The target is an archaeal protein containing the ligand-binding domain of the AsnC/Lrp family of transcription regulators. Its site is a largely hydrophobic surface of beta strands bordered by loops, and the binder is a 70-residue miniprotein that lays two helices across it. Nothing here rests on a binding measurement: every structure and every effect is a prediction.

Target sequence: MMPVIAFVLVRTVPGTSHELIASRKIKGVKMAHSVFGRYDAVLVLAAKDLEELSKTIYEVVEKHPNVVHTETLIAMPYPPREVKQPLEKPHTVISFHCPSCHHLVEQGSTICPFCGYVFQ

Starting binder: SEEELELFVEMARLLMEELREKLEARLLKEGGSEEDERAFREAMRAMSEAMRELIEEFAEEEEEEEEDHN

A model of the two together, with the target as the first chain:
């Protein structure tokens, strides 16, 4: 089975990015590293599917309240919503996090499929 | 399968390239010191190593499946 791999770019409250190294203890977080020392971090996540990936990110945010912003980079072999498009090569998808539950939601969505939050 | 492994490797390459672009853009905006450049290179090296390990784990899983069924 092919796992879903993502990079999560994290901004934190200044002086707290070192706390994210501890996120490696969370299942699915394979690596965590500071970018410019104390202000930002990058995480490598692996999950069996997008639902599990979203749960992992939620746990990171929940356990690290000093996280201010995250952006998730995912490579997809096909568009998540439609299966009739040609699926010949992968492409990169940028996801945003639902402001209510922090699950990954593809840009363009109008309602969070996980918690029902309606985006403006 | 061999097709799935090739797809996985291609996905990893795309992710690494996107990550490099985002971190480089940030380095140009906020950094420029030798220490910032070292941190950038160290971060990229760490992420590349992690990705390589994930690719190797997936490749081992594909080999085990082939042995069991081939």
């Amino acid at each position: 089975m092919m796992p879903v791999i993502a990079f999560v770019l994290v901004r934190t409250v200044p002086g707290t990015s070192h706390e994210l190294i501890a996120s490696r203890k969370i299942k699915g977080v394979k690596m965590a590293h500071s970018v410019f020392g104390r202000y930002d971090a990058v995480l490598v996540l692996a999950a069996k599917d997008l639902e599990e990936l979203s749960k992992t990110i939620y746990e990171v945010v929940e356990k690290h309240p000093n996280v201010v912003h995250t952006e998730t980079l995912i490579a997809m072999p096909y568009p998540p919503r439609e299966v009739k498009q040609p699926l010949e090569k992968p492409h990169t998808v940028i996801s945003f996090h639902c402001p209510s539950c922090h699950h990954l939601v593809e840009q363009g969505s109008t309602i969070c499929p996980f918690c029902g939050y309606v985006f403006q | 399968s061999e097709e799935e492994l090739e797809l996985f490797v291609e996905m990893a390459r795309l992710l690494m390239e996107e990550l490099r672009e985002k971190l480089e853009a940030r380095l140009l905006k906020e950094g420029g010191s030798e220490e910032d450049e070292r941190a950038f290179r160290e971060a990229m090296r760490a992420m590349s190593e992690a990705m390589r390990e994930l690719i190797e784990e997936f490749a081992e899983e594909e080999e085990e499946e082939e042995e069991d069924h081939n």

All substitutions are made in the binder, and the target's residues are identified as such. Each design is built from, and compared with, the best one so far, called the reference. Initially this is the starting binder.

The first design combines F8R, E10L, L14Y and A43E. In the reference, F8 rests against target M2, P3 and I5, E10 and L14 meet target P90, and A43 lies beside target H33. Predicted binding is far weaker. No reliable binding mode emerges. Putting a charge in the nonpolar surroundings of F8 is a plausible cause, though any of the four changes could contribute.

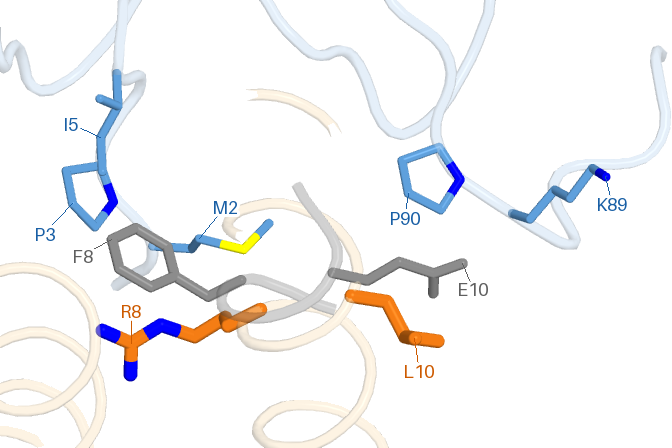
F8R and E10L, overlaid on the reference pose near target M2, P3, I5 and P90, with old side chains gray, new ones orange and target residues blue. Each close-up shows one of several predicted models, with close polar atoms joined by dashes; a bond that most other predictions lack is treated as absent in the text.

Design 2 carries L19I, A39E, L54K and E61S. L19 contacts target F7 and V42, L54 contacts target I5, K30 and A46, A39 grazes target V35, and E61 has no regular partner. The design ranks far lower. Its placement on the target is uncertain, perhaps because two new charges land beside nonpolar surface.

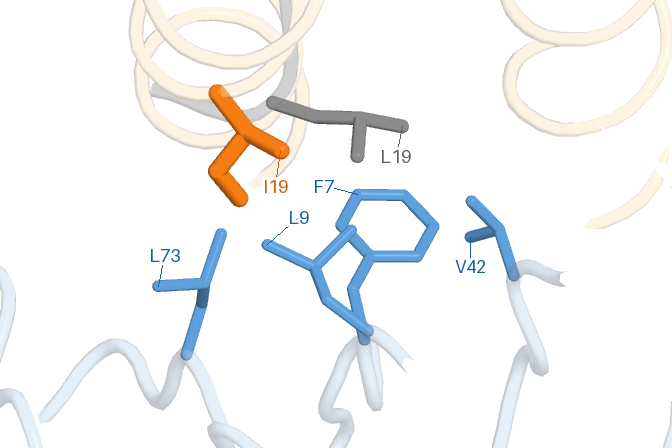
L19I overlaid on the reference pose, with target F7, L9, V42 and L73.

In design 3 the substitutions are L7Q, E10L, E18I and E62T. L7 nestles among target M2, P77 and P90, E10 meets target P90, E18 lies along target L73, and E62 brushes target M1. The set is predicted to destabilize the complex. Q7, L10 and T62 hold no lasting contacts, I18 hardly reaches target L73, and the unchanged M11, L15 and L19 each lose some packing. The first helix seems to sit less snugly.

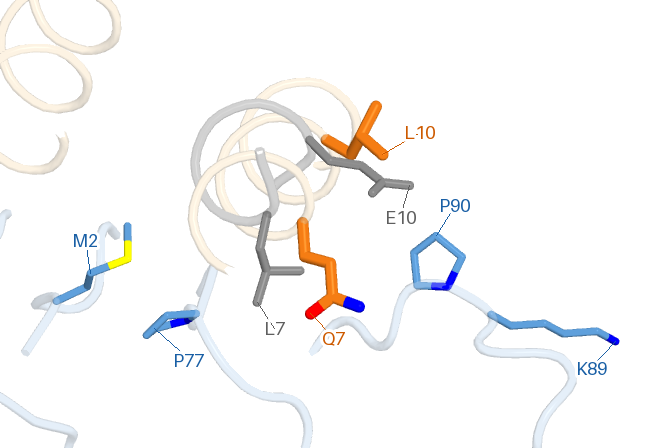
L7Q and E10L beside target M2, P77 and P90.

Design 4 introduces L14Q, E18N, E42L and A46V. L14 touches target P90 and E18 touches target L73, while A46 and, marginally, E42 meet target H33. It ranks far below the reference. L42 and V46 both lie against target H33, but Q14 and N18 largely disengage, and binder L7 and M11 lose target P77 and P90, respectively. Extra packing on the second helix apparently cannot offset these losses.

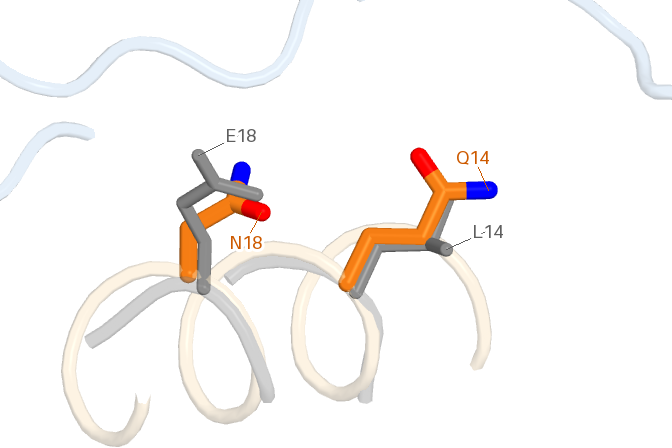
L14Q and E18N, with the old binder overlaid on the new pose and no target residue near enough to draw.

Design 5 makes M16F, R26E, A43T and L54I. M16 contacts target F7, A43 target H33, and L54 target I5, K30 and A46. R26 lies against target F36 and forms a salt bridge with target D40, but is also near the positive target R11. Predicted binding is essentially unchanged. E26 forms a salt bridge and a backbone hydrogen bond with target R38, and T43 bonds to the backbone of target S34. However, F16 and I54 make less contact, and binder M11 leaves target P77 and P90. Gains and losses may cancel.

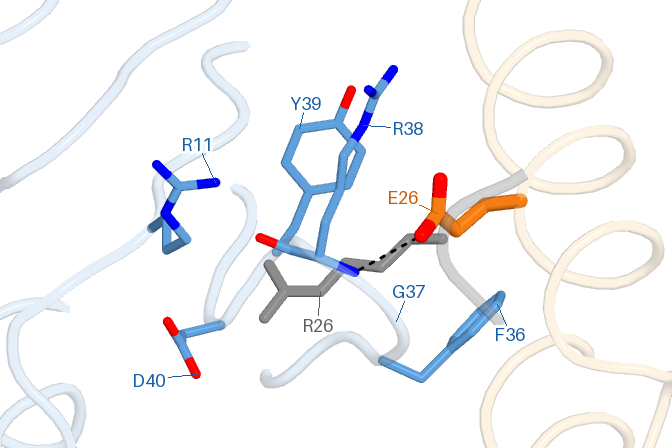
R26E among target R11, F36, R38 and D40.

L7D, L14G, F58M and E65Y make up design 6. L7 adjoins target M2, P77 and P90, L14 shares that last proline, F58 covers target M2 and P3, and E65 skims target M1. Predicted binding is weaker. D7 and Y65 find no steady partner, G14 leaves target P90, and of the F58 contacts M58 retains only target P3. The loss of nonpolar surface, along with glycine's poor helix propensity, probably accounts for the decline.

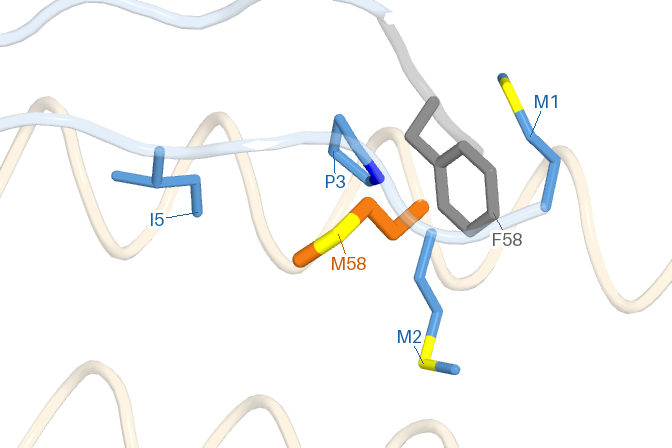
F58M with target M1, M2, P3 and I5.

Design 7 tests L7I, E42N, A50T and E65D. L7 reaches target M2, P77 and P90, and A50 faces target M31 and V44; E42 and E65 only brush target H33 and M1, respectively. This combination ranks lower. T50 adds target K30 to its neighbors, but I7 keeps target M2 and loses both prolines. Shape may matter at position 7 as well as hydrophobicity, although the other changes prevent a firm conclusion.

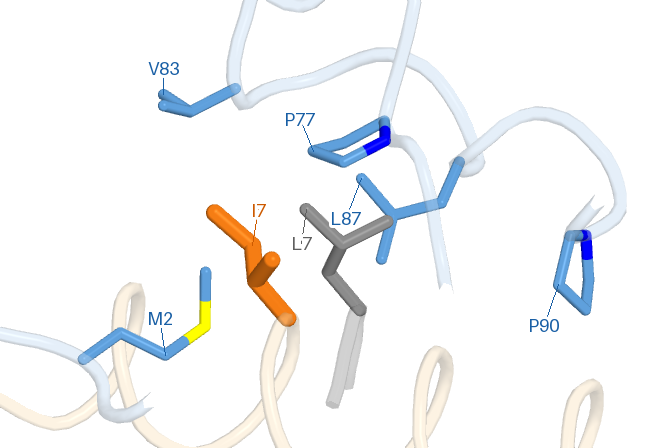
L7I near target M2, P77 and P90.

Design 8 takes L14Q on its own, replacing a leucine that leans on target P90. The substitution is predicted to destabilize the complex. Glutamine makes no lasting contact, and binder M11 also loses the proline. A polar amide is likely a poor partner for that nonpolar ring, which may explain part of the decline in design 4.

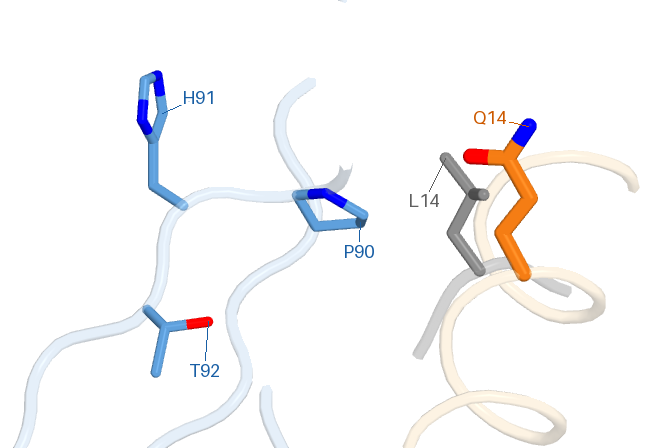
L14Q beside target P90, H91 and T92.

Design 9 brings together F8R, E10L, E18S and L19H. F8 contacts target M2, P3 and I5, E10 target P90, E18 target L73, and L19 target F7 and V42. It ranks much lower. The binder has no dependable placement, as in design 1, which shares F8R and E10L. Polar groups at the hydrophobic positions 8 and 19 are reasonable suspects.

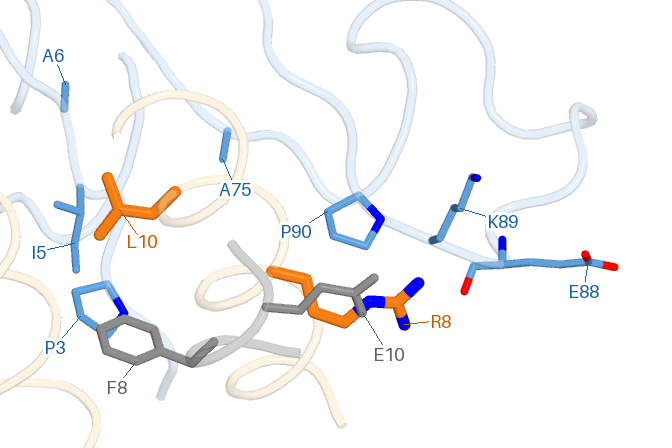
F8R and E10L overlaid on the reference pose, with target P3, I5, A75 and P90.

Design 10 contains only L19P, at the leucine seated on target F7 and V42. Predicted binding is far weaker. No well-defined complex results. Proline lacks the amide hydrogen that a helix needs and offers less side chain, so it probably disturbs both fold and packing. The designs containing I19 and H19 also ranked far lower, though alongside other changes.

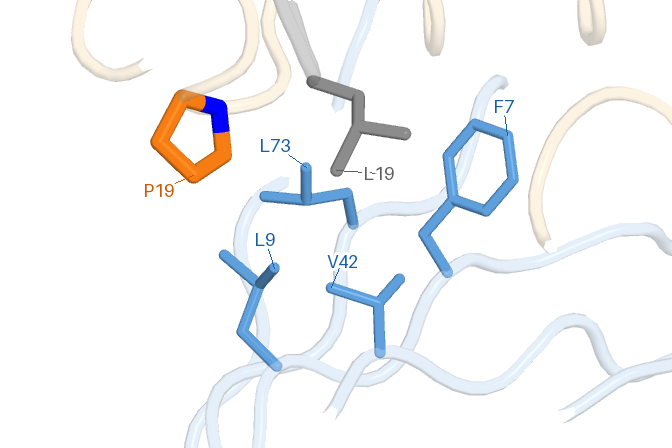
L19P overlaid on the reference pose among target F7, L9, V42 and L73.

Design 11 makes M47V in the second helix, where methionine contacts target F7, M31, V42 and V44. The ranking is about the same. Valine keeps all these neighbors, suggesting that a smaller aliphatic side chain is enough here. With no clear gain, the reference retains methionine.

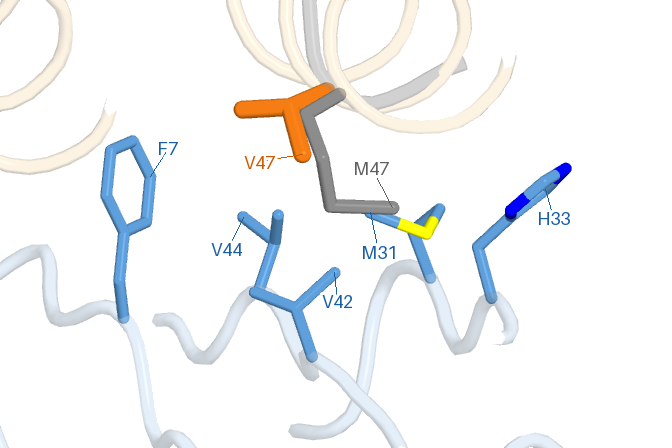
M47V surrounded by target F7, M31, V42 and V44.

Design 12 replaces the same methionine, between target F7, M31, V42 and V44, through M47W. This design ranks lower. Tryptophan keeps target V42 and V44 but exchanges target F7 and M31 for H33 and V35. Since valine is tolerated, the likely problem is a ring too large and rigid for the original space.

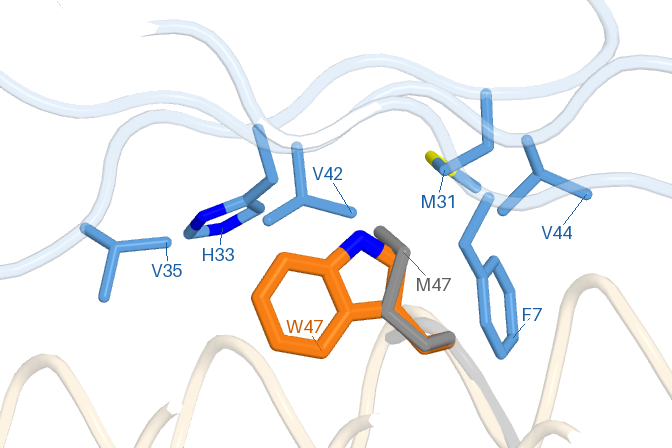
M47W with target F7, M31, H33, V35, V42 and V44.

Design 13 combines R26E, K29R, A39M and F58Y. R26 contacts target F36 and D40 close to target R11, K29 has no regular partner, A39 grazes target V35, and F58 covers target M2 and P3. Together they are predicted to stabilize the complex, and all four enter the reference.

E26 lies against target F36 and Y39 and engages target R38 through a salt bridge and a backbone hydrogen bond. R29 also meets target R38, despite their like charges. M39 spreads over target S34, V35 and F36, and Y58 extends to target M1. Binder M11 loses target P90, and binder E30 loses its salt bridge to target R11. A broader hold on the loop around target F36 may explain the gain, but no single change can be credited: R26E also appeared in design 5 without a net benefit.

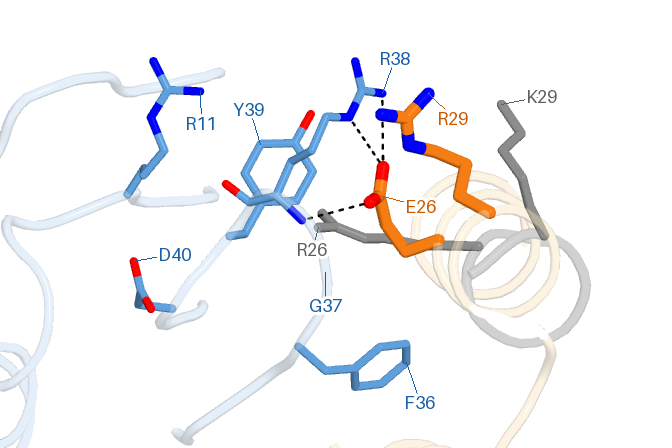
R26E and K29R beside target R11, F36, R38, Y39 and D40.

Design 14 adds E18R, at a glutamate that now only skims target L73. Predicted binding is stronger, and this design becomes the reference. Arginine forms a hydrogen bond to target T92, while binder L7, E10 and M11 gain contact with target P90. Its long side chain probably helps hold this stretch of the target against the first helix, at a distance the shorter residues tried here may not span.

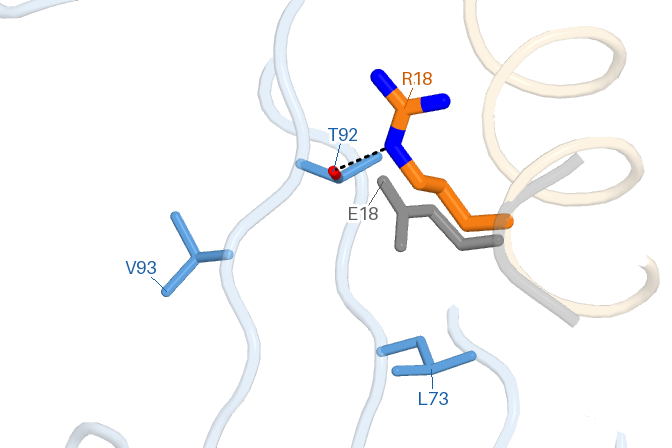
E18R with target L73, T92 and V93.

Design 15 carries A12L, K22I, E30T and D36N. A12 is just within reach of target I5, K22 lies along target L9 and forms a salt bridge with target E71, E30 meets target G37, and D36 meets target F36. It ranks below the reference. L12 settles against target I5 and N36 keeps its contact, but I22 cannot form the salt bridge and T30 recedes. Binder E10, M11 and L14 all lose target P90. These losses seem to outweigh the added packing.

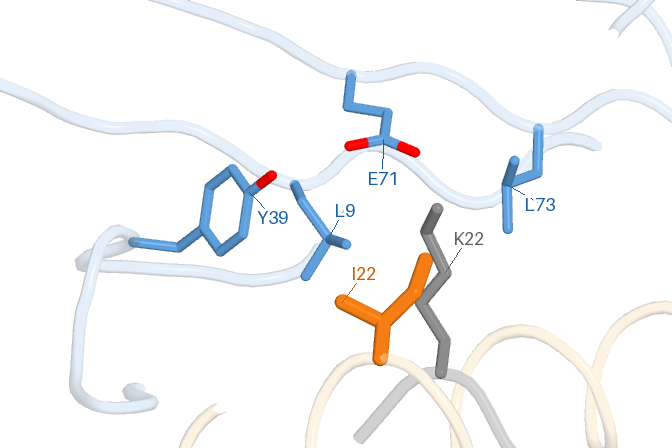
K22I near target L9, E71 and L73.

In design 16 the changes are L14F, L23E, E26D and M39R. L14 touches target P90, L23 touches target V35, E26 pairs with target R38, and M39 covers target S34, V35 and F36. Predicted binding is much weaker. The binder's position is unresolved. Two hydrophobic neighbors of target V35 have become charged, a likely penalty, and the shorter D26 may reach target R38 less easily.

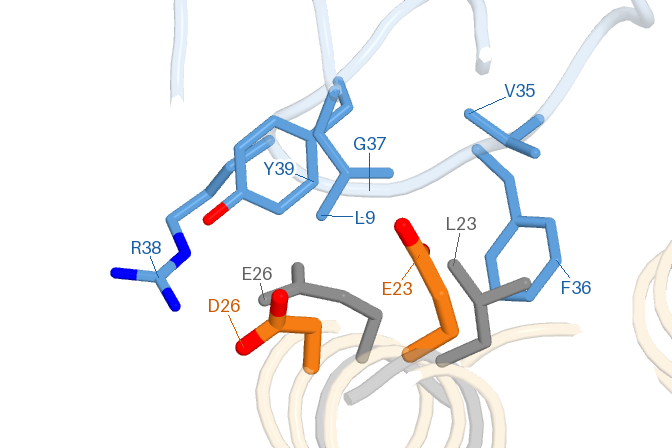
E26D and L23E overlaid on the reference pose, with target V35, F36, R38 and Y39.

Design 17 makes the single substitution L7E, where leucine contacts target M2, P77 and P90. It is predicted to destabilize the complex. Glutamate keeps target M2 and gains a salt bridge with target R81, but leaves both prolines, and binder E10, M11 and L14 lose target P90 as well. The new ion pair apparently does not repay the lost packing. Q7, D7 and I7 also lacked the proline contacts, each in a lower-ranking design.

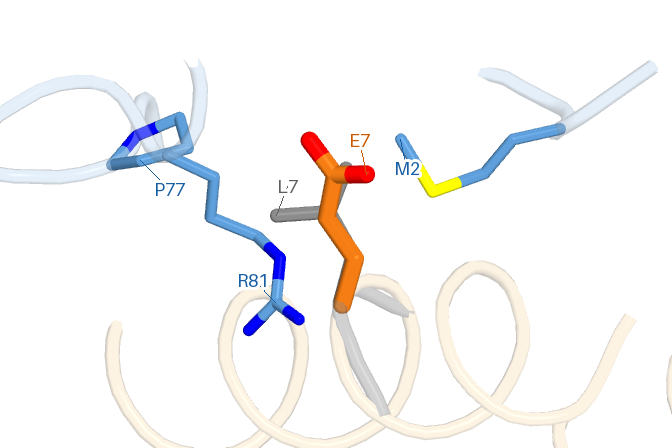
L7E with target M2, P77 and R81, the old binder overlaid on the new pose.

Design 18 consists of E26H, L27V, A43E and L54W. E26 bonds to target R38, L27 rests on target F36, A43 faces target H33, and L54 meets target K30 and A46. The design ranks far lower. With no trustworthy binding mode, contacts cannot identify the cause. Removing the acid at position 26 and crowding positions 43 and 54 are both possibilities.

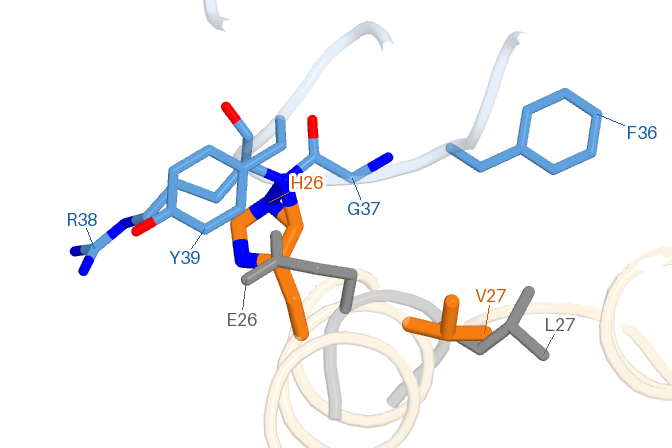
E26H and L27V beside target F36, G37, R38 and Y39.

Design 19 applies L23D alone to the leucine lying against target V35. Predicted binding is far weaker. No convincing complex is obtained. A carboxylate here would probably shed water without gaining a compensating partner, an explanation that also fits L23E in design 16.

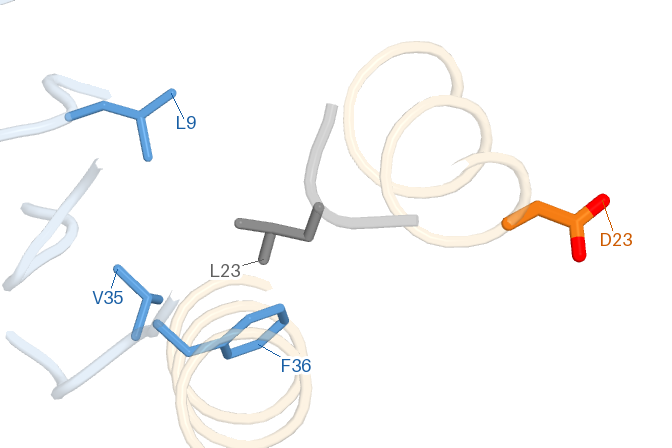
L23D overlaid on the reference pose near target L9, V35 and F36.

The best design overall is design 14, which carries E18R, R26E, K29R, A39M and F58Y. It ranks higher than the starting binder, and its interface is predicted with confidence.

Its sequence: SEEELELFVEMARLLMERLREKLEAELLREGGSEEDERMFREAMRAMSEAMRELIEEYAEEEEEEEEDHN

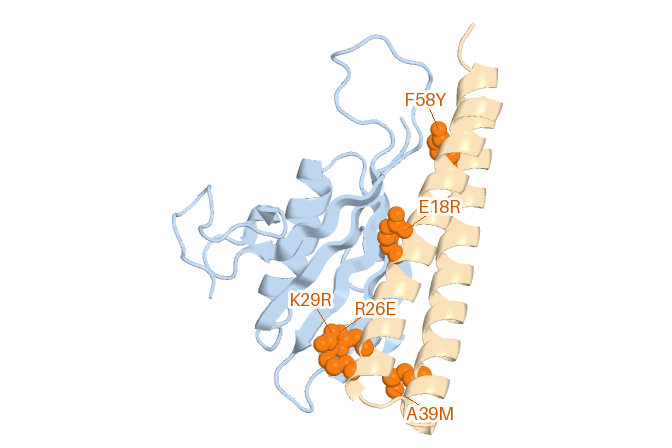
The whole final complex, with the target pale blue, the binder pale orange and side chains that differ from the start shown as orange spheres.

For this target, the predictions favor a continuous hydrophobic face with polar contacts at its rim. On the first helix, leucines at 7 and 14, together with M11, hold target P90, while L19 covers target F7 and V42, and L23 covers target V35. Single substitutions support keeping all four leucines. Binder F8 and L15 extend this face over target I5, though neither was tested alone. On the second helix, position 47 suits an aliphatic residue such as methionine or valine, with M51 and L54 continuing the nonpolar surface.

At the rim, the clearest predicted gain comes from arginine at 18 reaching target T92. An acid at 26 facing target R38, R29, M39 against the loop around target F36, and Y58 at the target's N terminus are favored as a group, and the salt bridge from binder K22 to target E71 appears worth retaining. The predictions disfavor charged or polar replacements on the hydrophobic face, even one that gains a salt bridge, as well as proline within the first helix and tryptophan at 47.